# Tuning a minibinder against DNA polymerase III

The starting design is a 94-residue helical minibinder against DNA polymerase III from Enterobacterales, possibly just one domain of it.

Target: MGRWWRYKWITFHPSLTLGDDLIRPSIGIKPKIMVILDNANGNDGRTGYFMENGYDDFKAKLLTAGDLRMGDLYVTGVCKKVKDKEKDYTKDEIGQFTDFMREEINLVRPTYVLTCGSRATSLFNNKSKPSDLVGRKEYLPELDVTVFYGFNPNILYFRPEEGEKLEAILAEVAETISK

Starting design: MPESQLSRRERRRRRKEEEIKKGLTEFTKEVLAEILRVYKESGSKEEPREMLEEFLEEMAFMIKLYKKAGVPSVHGHLLALLPVMMMAYNALFN

Here is the predicted structure of the unmutated complex.
Amino acid sequence: MGRWWRYKWITFHPSLTLGDDLIRPSIGIKPKIMVILDNANGNDGRTGYFMENGYDDFKAKLLTAGDLRMGDLYVTGVCKKVKDKEKDYTKDEIGQFTDFMREEINLVRPTYVLTCGSRATSLFNNKSKPSDLVGRKEYLPELDVTVFYGFNPNILYFRPEEGEKLEAILAEVAETISK
Amino acid sequence: MPESQLSRRERRRRRKEEEIKKGLTEFTKEVLAEILRVYKESGSKEEPREMLEEFLEEMAFMIKLYKKAGVPSVHGHLLALLPVMMMAYNALFN
């Protein structure tokens, strides 16, 4: 991350301050990496902040694989409202959320990004299938950012065998950002 | 129009805008204080100048966001903070 005050600018963004009840980023004390989820979940809807509660397995793997804590993270998501169980986000909603997420990236100007889903990955690379990017990292000169491509940690509920892959990704993140 | 004559939604919106403006002023003062502290401790103008220039660019971006959002109260407040920061720049570096 750049100057300490960059992440404070986001707290004044008009979409967060004056907009409808959007889920807010969880901003650590010393953020080293921006983590971008595809969307808010039910826990995020109850707290108003991404990943404040829940994600216990992901948080355990952060600590185990890389000695990383929430205090080291800026955690956000593309779609900043909890998805309706009956209805997907509309095309217009996704467009507005994507536009805001790009403004958020431009305002925060993270050095490192970890994407945690296909929607988040597509912000940075739309030439490859997101599933083919998982486990790779890429430096994007136009943004001066290094992106680690991950997957949605909630997939581990259905595919627990992917846990070792997540641990490997997080270990690489931790090694890279500790330098 | 007096706040007592506004709808509940309008009163809430007006109070949010005042809190945002107050917060922006406090934030700006905090950053300026940090820049001045760095200048005083180092005796060098290079780092404080970079810090101030970066902050001004970020403020300019925020000004564009509030103009696009159509919130003249906050947009105007940000515009009013800009010359204060430019006066600080001139005092330090000219």

The binder's first two helices cover the target's W4, W5, W9 and F12, with glutamates pairing with the target's R3, R6, K8 and R109. Every structure and outcome here is computed, not measured. Each step mutates the template, the best design so far.

## Step 1: F27->R, E58->D

Do these mutations favour or disfavour binding?

Result: They are predicted to disfavour it. On helix 1, binder F27 packs against the target's W5, K8, W9 and F12; arginine loses W5 and F12 and brings positive charge near K8. On helix 2, the shorter D58 loses the salt bridge to target R109. Either could be responsible.

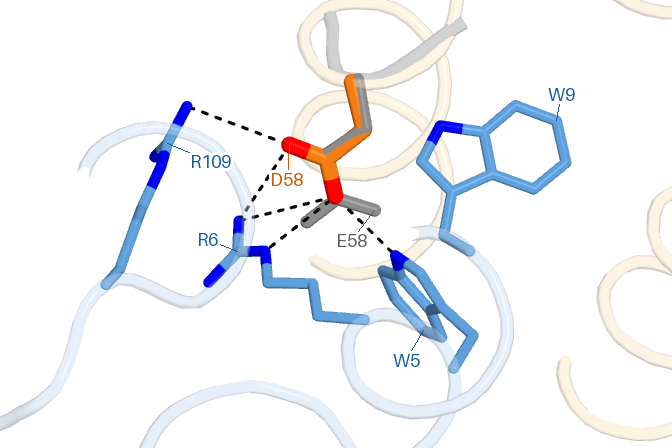
E58->D, old side chain gray and new orange, with target W5, R6, W9 and R109 in blue. The close-ups each come from a single predicted structure, whose polar contacts are dashed; the text goes by what most predictions agree on, which may be fewer bonds.

## Step 2: V31->A, F55->Q

How does this pair affect recognition of the target?

Result: Predicted recognition suffers badly. Binder A31 hardly reaches the target's W4 and leaves W5, both of which valine covers. Binder Q55 replaces phenylalanine's packing on target W9 with a hydrogen bond. Stripping nonpolar cover from these tryptophans is the likely cost.

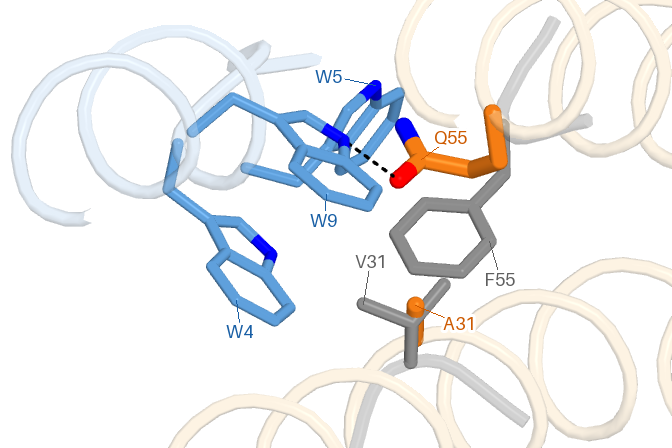
F55->Q and V31->A beside target W4, W5 and W9.

## Step 3: L24->F, L65->K

Does this variant hold onto the target any differently?

Result: Not really; the modelled hold is about the same. Binder F24 keeps target F12 and adds W9, while binder K65 trades packing on target H13 for a salt bridge to E103. The template stays.

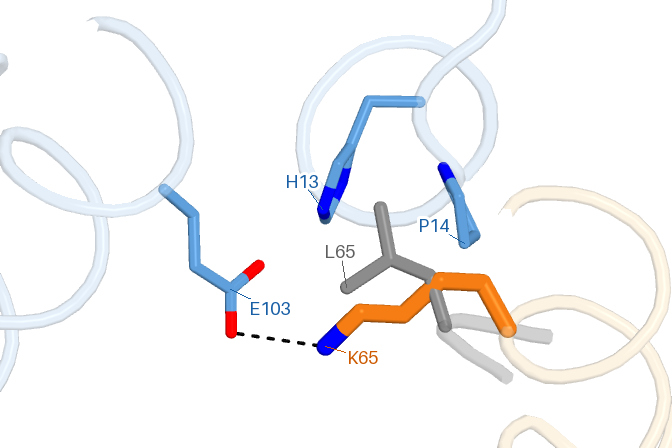
L65->K near target H13, P14 and E103.

## Step 4: R13->L, E34->R, E54->Q, Y66->R

Would these count as affinity-maturing mutations?

Result: No, predicted affinity erodes. Binder Q54, being neutral, exchanges salt bridges to target R3 and R6 for a hydrogen bond to R3, and binder L13 mostly withdraws from target L18. Binder R34 and R66 keep their predecessors' contacts. Lost charge pairing may matter, but no mutation is isolated.

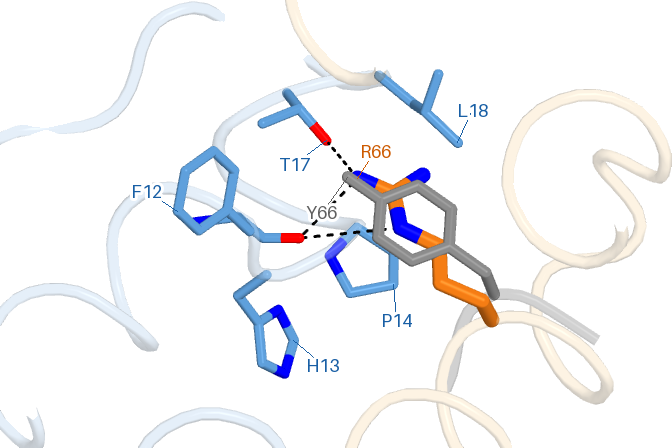
Y66->R with target F12, H13, P14, T17 and L18.

## Step 5: G23->E, E34->K, M51->L, L65->F

Would binding suffer with these mutations?

Result: Yes, predicted binding drops sharply. Binder E23 now packs on target F12, and the other substitutions keep their partners. Binder E47 loses its salt bridge to target R3, but the contacts do little to explain so large a decline.

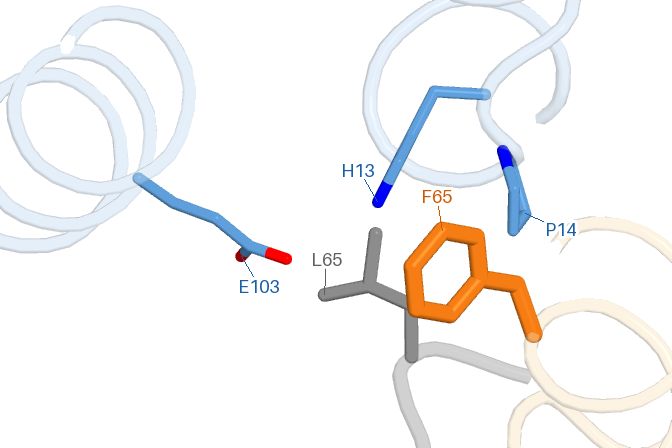
L65->F near target H13, P14 and E103.

## Step 6: E30->M, E34->D

What is the predicted consequence for binding?

Result: None. Binder M30 gives up the salt bridge to target K8 and packs on W4, to which binder D34 adds a hydrogen bond. Salt bridges to target R6 also disappear, so these charge pairs seem replaceable. The starting design remains the template.

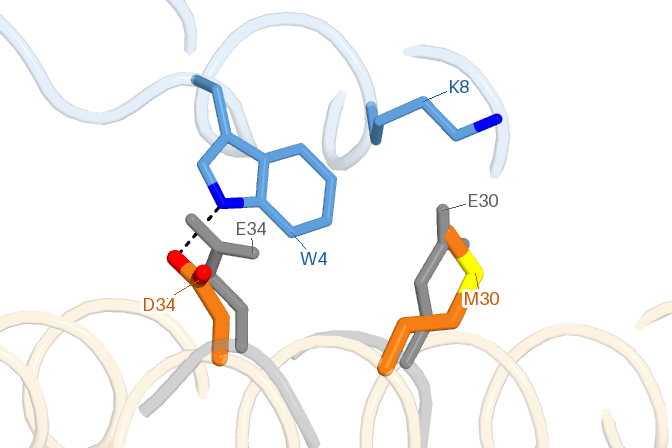
E30->M and E34->D beside target W4 and K8.

## Step 7: E58->R, Y66->H

Do these mutations favour or disfavour binding?

Result: They are predicted to favour it, and this becomes the template. Binder R58 sacrifices salt bridges to target R6 and R109 and sits near their like charges. However, it still packs on W9, adds L107 and hydrogen-bonds to the L107 backbone, while binder E57 takes up R109. Binder H66 keeps target P14 but loses tyrosine's hydrogen bonds. Arginine's reach may outweigh the repulsion, though the mutations are not separated.

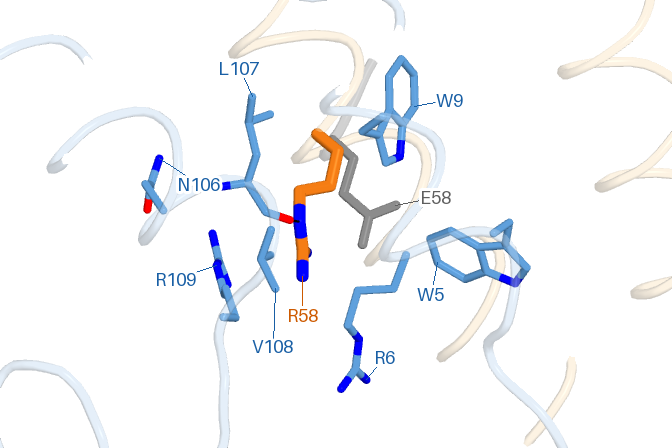
E58->R among target W5, R6, W9, L107 and R109.

## Step 8: F61->Y, M62->F

How does this pair affect recognition of the target?

Result: Predicted recognition improves, and both mutations join the template. Binder Y61 leaves target N106 but hydrogen-bonds to E103 while still packing on L107. Binder F62 keeps methionine's contacts with target W9, F12 and L107 and adds H13. The new hydroxyl and the broader ring could both contribute.

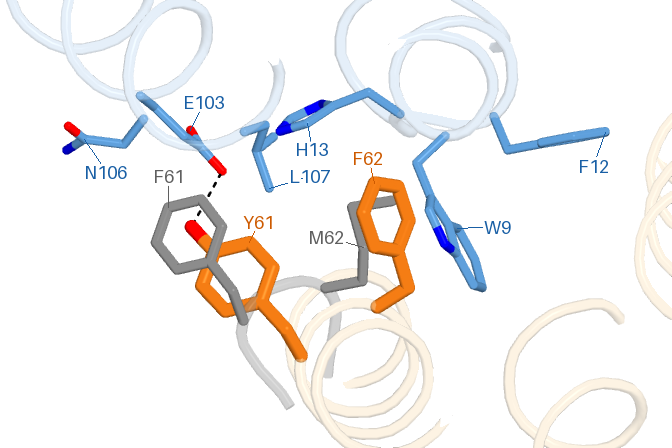
M62->F and F61->Y with target W9, F12, H13, E103 and L107.

## Step 9: F55->D, F62->W

Does this variant hold onto the target any differently?

Result: Yes, its modelled hold weakens, so the template stays. Binder D55 swaps packing on target W5 and W9 for hydrogen bonds, probably a poor trade because burying charge is costly. The bulkier binder W62 gains hydrogen bonds to the target backbone but loses H13.

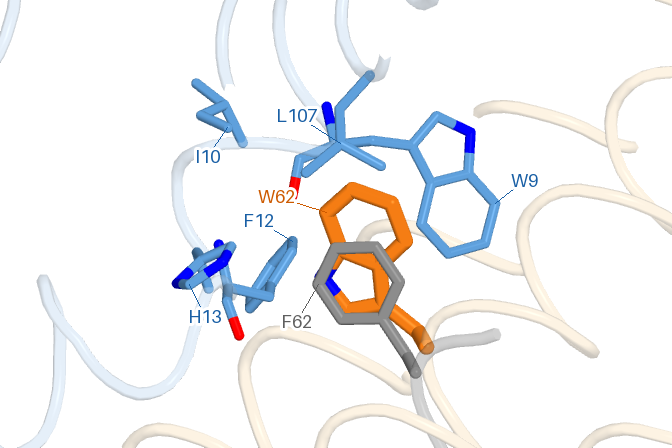
F62->W beside target W9, F12, H13 and L107.

## Step 10: I20->M, F27->M

Would these count as affinity-maturing mutations?

Result: No, predicted affinity stays about flat, and neither is kept. Binder M20 adds target F12 to its contacts with T17 and L18. Binder M27 loses target W4 and W5 but retains K8, W9 and F12, suggesting that a flexible nonpolar chain can stand in for the ring.

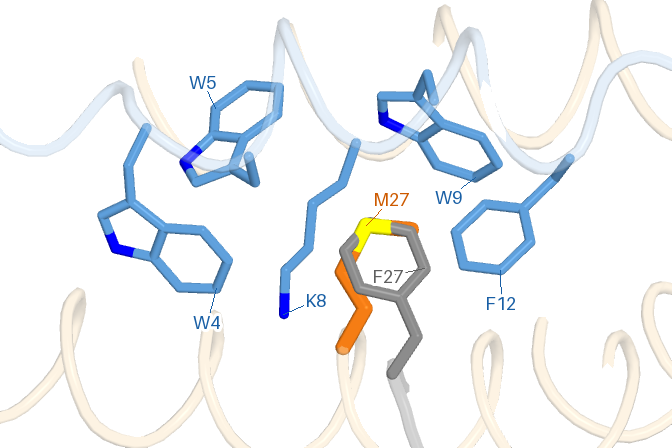
F27->M with target W4, W5, K8, W9 and F12.

## Step 11: E17->L, E47->S, R58->Y, M59->K

Would binding suffer with these mutations?

Result: Yes, severely, by prediction. The variant has no reliable modelled placement, so its contacts are unknown. In the template, binder E17 grazes target L18, binder E47 pairs with target R3, and binder R58 and M59 lie against target W9. Putting lysine's charge on that ring is one plausible problem.

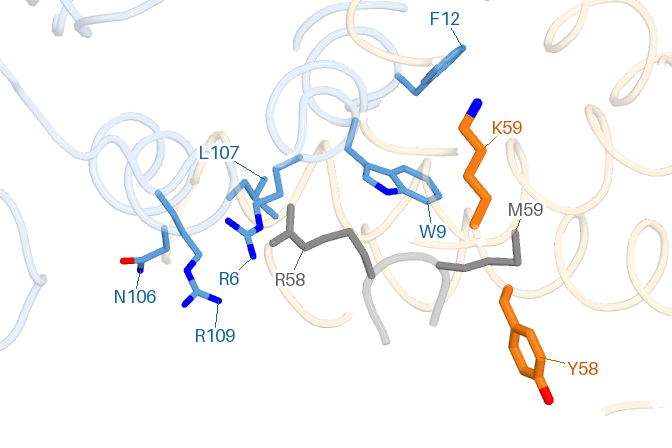
R58->Y and M59->K, laid onto the template's pose, near target R6, W9, L107 and R109.

## Step 12: E30->D, F55->L

What is the predicted consequence for binding?

Result: None. Binder D30 still touches target W4. Binder L55 keeps target W9 and loses W5, which binder M51 now covers. Compared with glutamine and aspartate, leucine suggests that being nonpolar matters more here than being aromatic. The template stays.

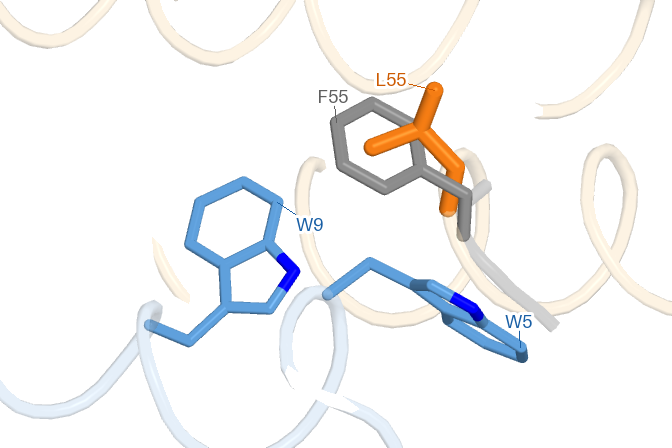
F55->L beside target W5 and W9.

## Step 13: R9->E, R12->K, V31->M, H75->A

Do these mutations favour or disfavour binding?

Result: They are predicted to favour it, and all enter the template. Binder M31 packs on target W5, whereas valine also touches W4. Binder M51 gains target W5, and binder R58 gains a hydrogen bond to the target's R6 backbone. Binder positions 9, 12 and 75 make no lasting target contact before or after, so the source of the gain is uncertain.

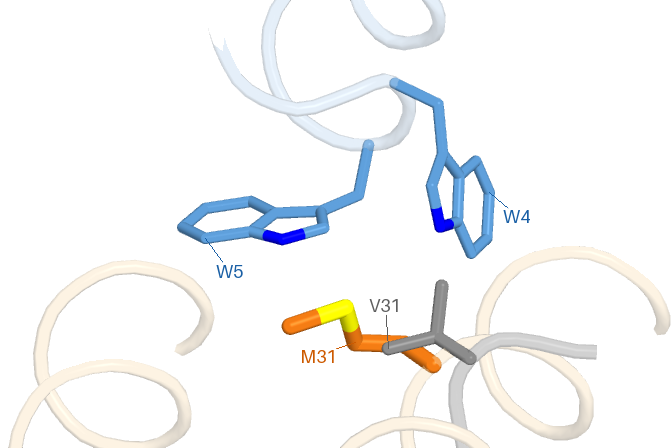
V31->M beside target W4 and W5.

## Step 14: E30->D, L65->I

How does this pair affect recognition of the target?

Result: Predicted recognition is essentially unchanged, as is the template. Binder position 30 only grazes the target with either acid, and binder I65 packs on target H13 and P14 just as leucine does.

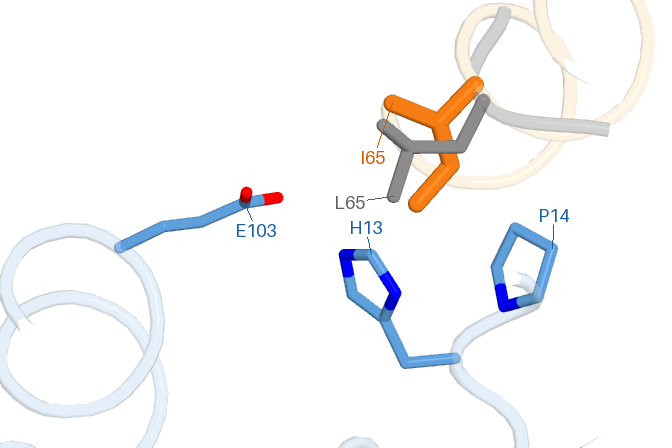
L65->I near target H13, P14 and E103.

## Step 15: E34->M, F62->L

Does this variant hold onto the target any differently?

Result: Yes, its modelled hold is far weaker. Binder M34 adds target W5 to W4, but binder F27 loses both. The smaller binder L62 loses target H13, and salt bridges to target R3 shift partners. Disturbed packing at either site could explain the drop.

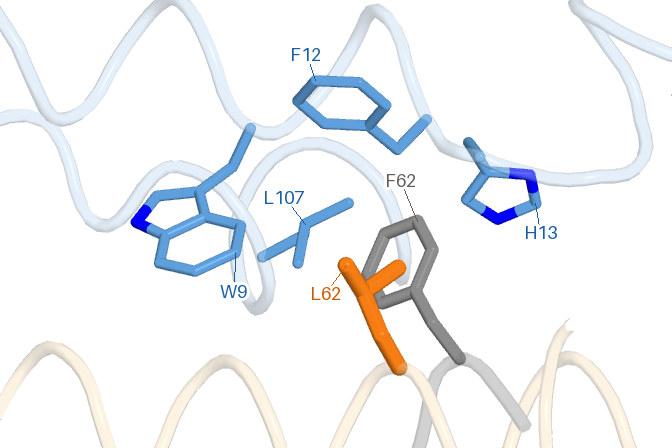
F62->L with target W9, F12, H13 and L107.

## What this target wants

The best design comes from step 13 and is predicted to bind far better than the start, with a confidently modelled interface. It carries R9->E, R12->K, V31->M, E58->R, F61->Y, M62->F, Y66->H and H75->A.

Final design: MPESQLSREERKRRRKEEEIKKGLTEFTKEMLAEILRVYKESGSKEEPREMLEEFLERMAYFIKLHKKAGVPSVAGHLLALLPVMMMAYNALFN

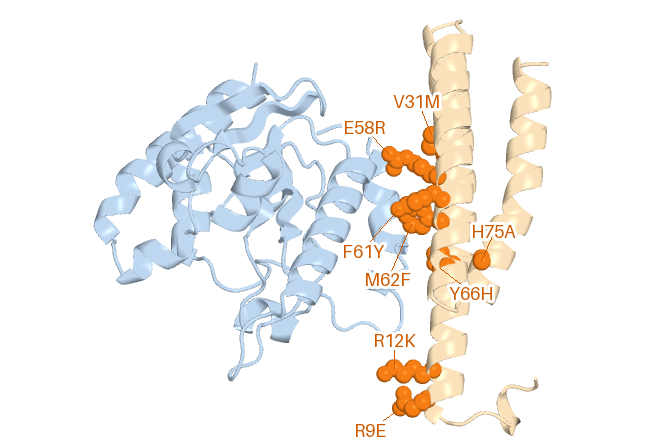
The final complex, target pale blue and binder pale orange, with side chains that differ from the start as orange spheres.

The predictions favour nonpolar cover over the target's W5, W9 and F12: phenylalanine or methionine at binder position 27, methionine or valine at 31, phenylalanine or leucine at 55, and methionine at 59. Around target L107, they favour binder F62, Y61 reaching target E103, and R58 reaching the target backbone. The best design also keeps binder E47 and E54 facing the target's arginines, while binder positions 30 and 65 accept some variety.

Predicted binding is weaker in variants with polar or charged residues at binder positions 27, 55 or 59, alanine at 31, or leucine or tryptophan at 62. These are the choices to avoid, with the caution that each is seen only alongside other mutations.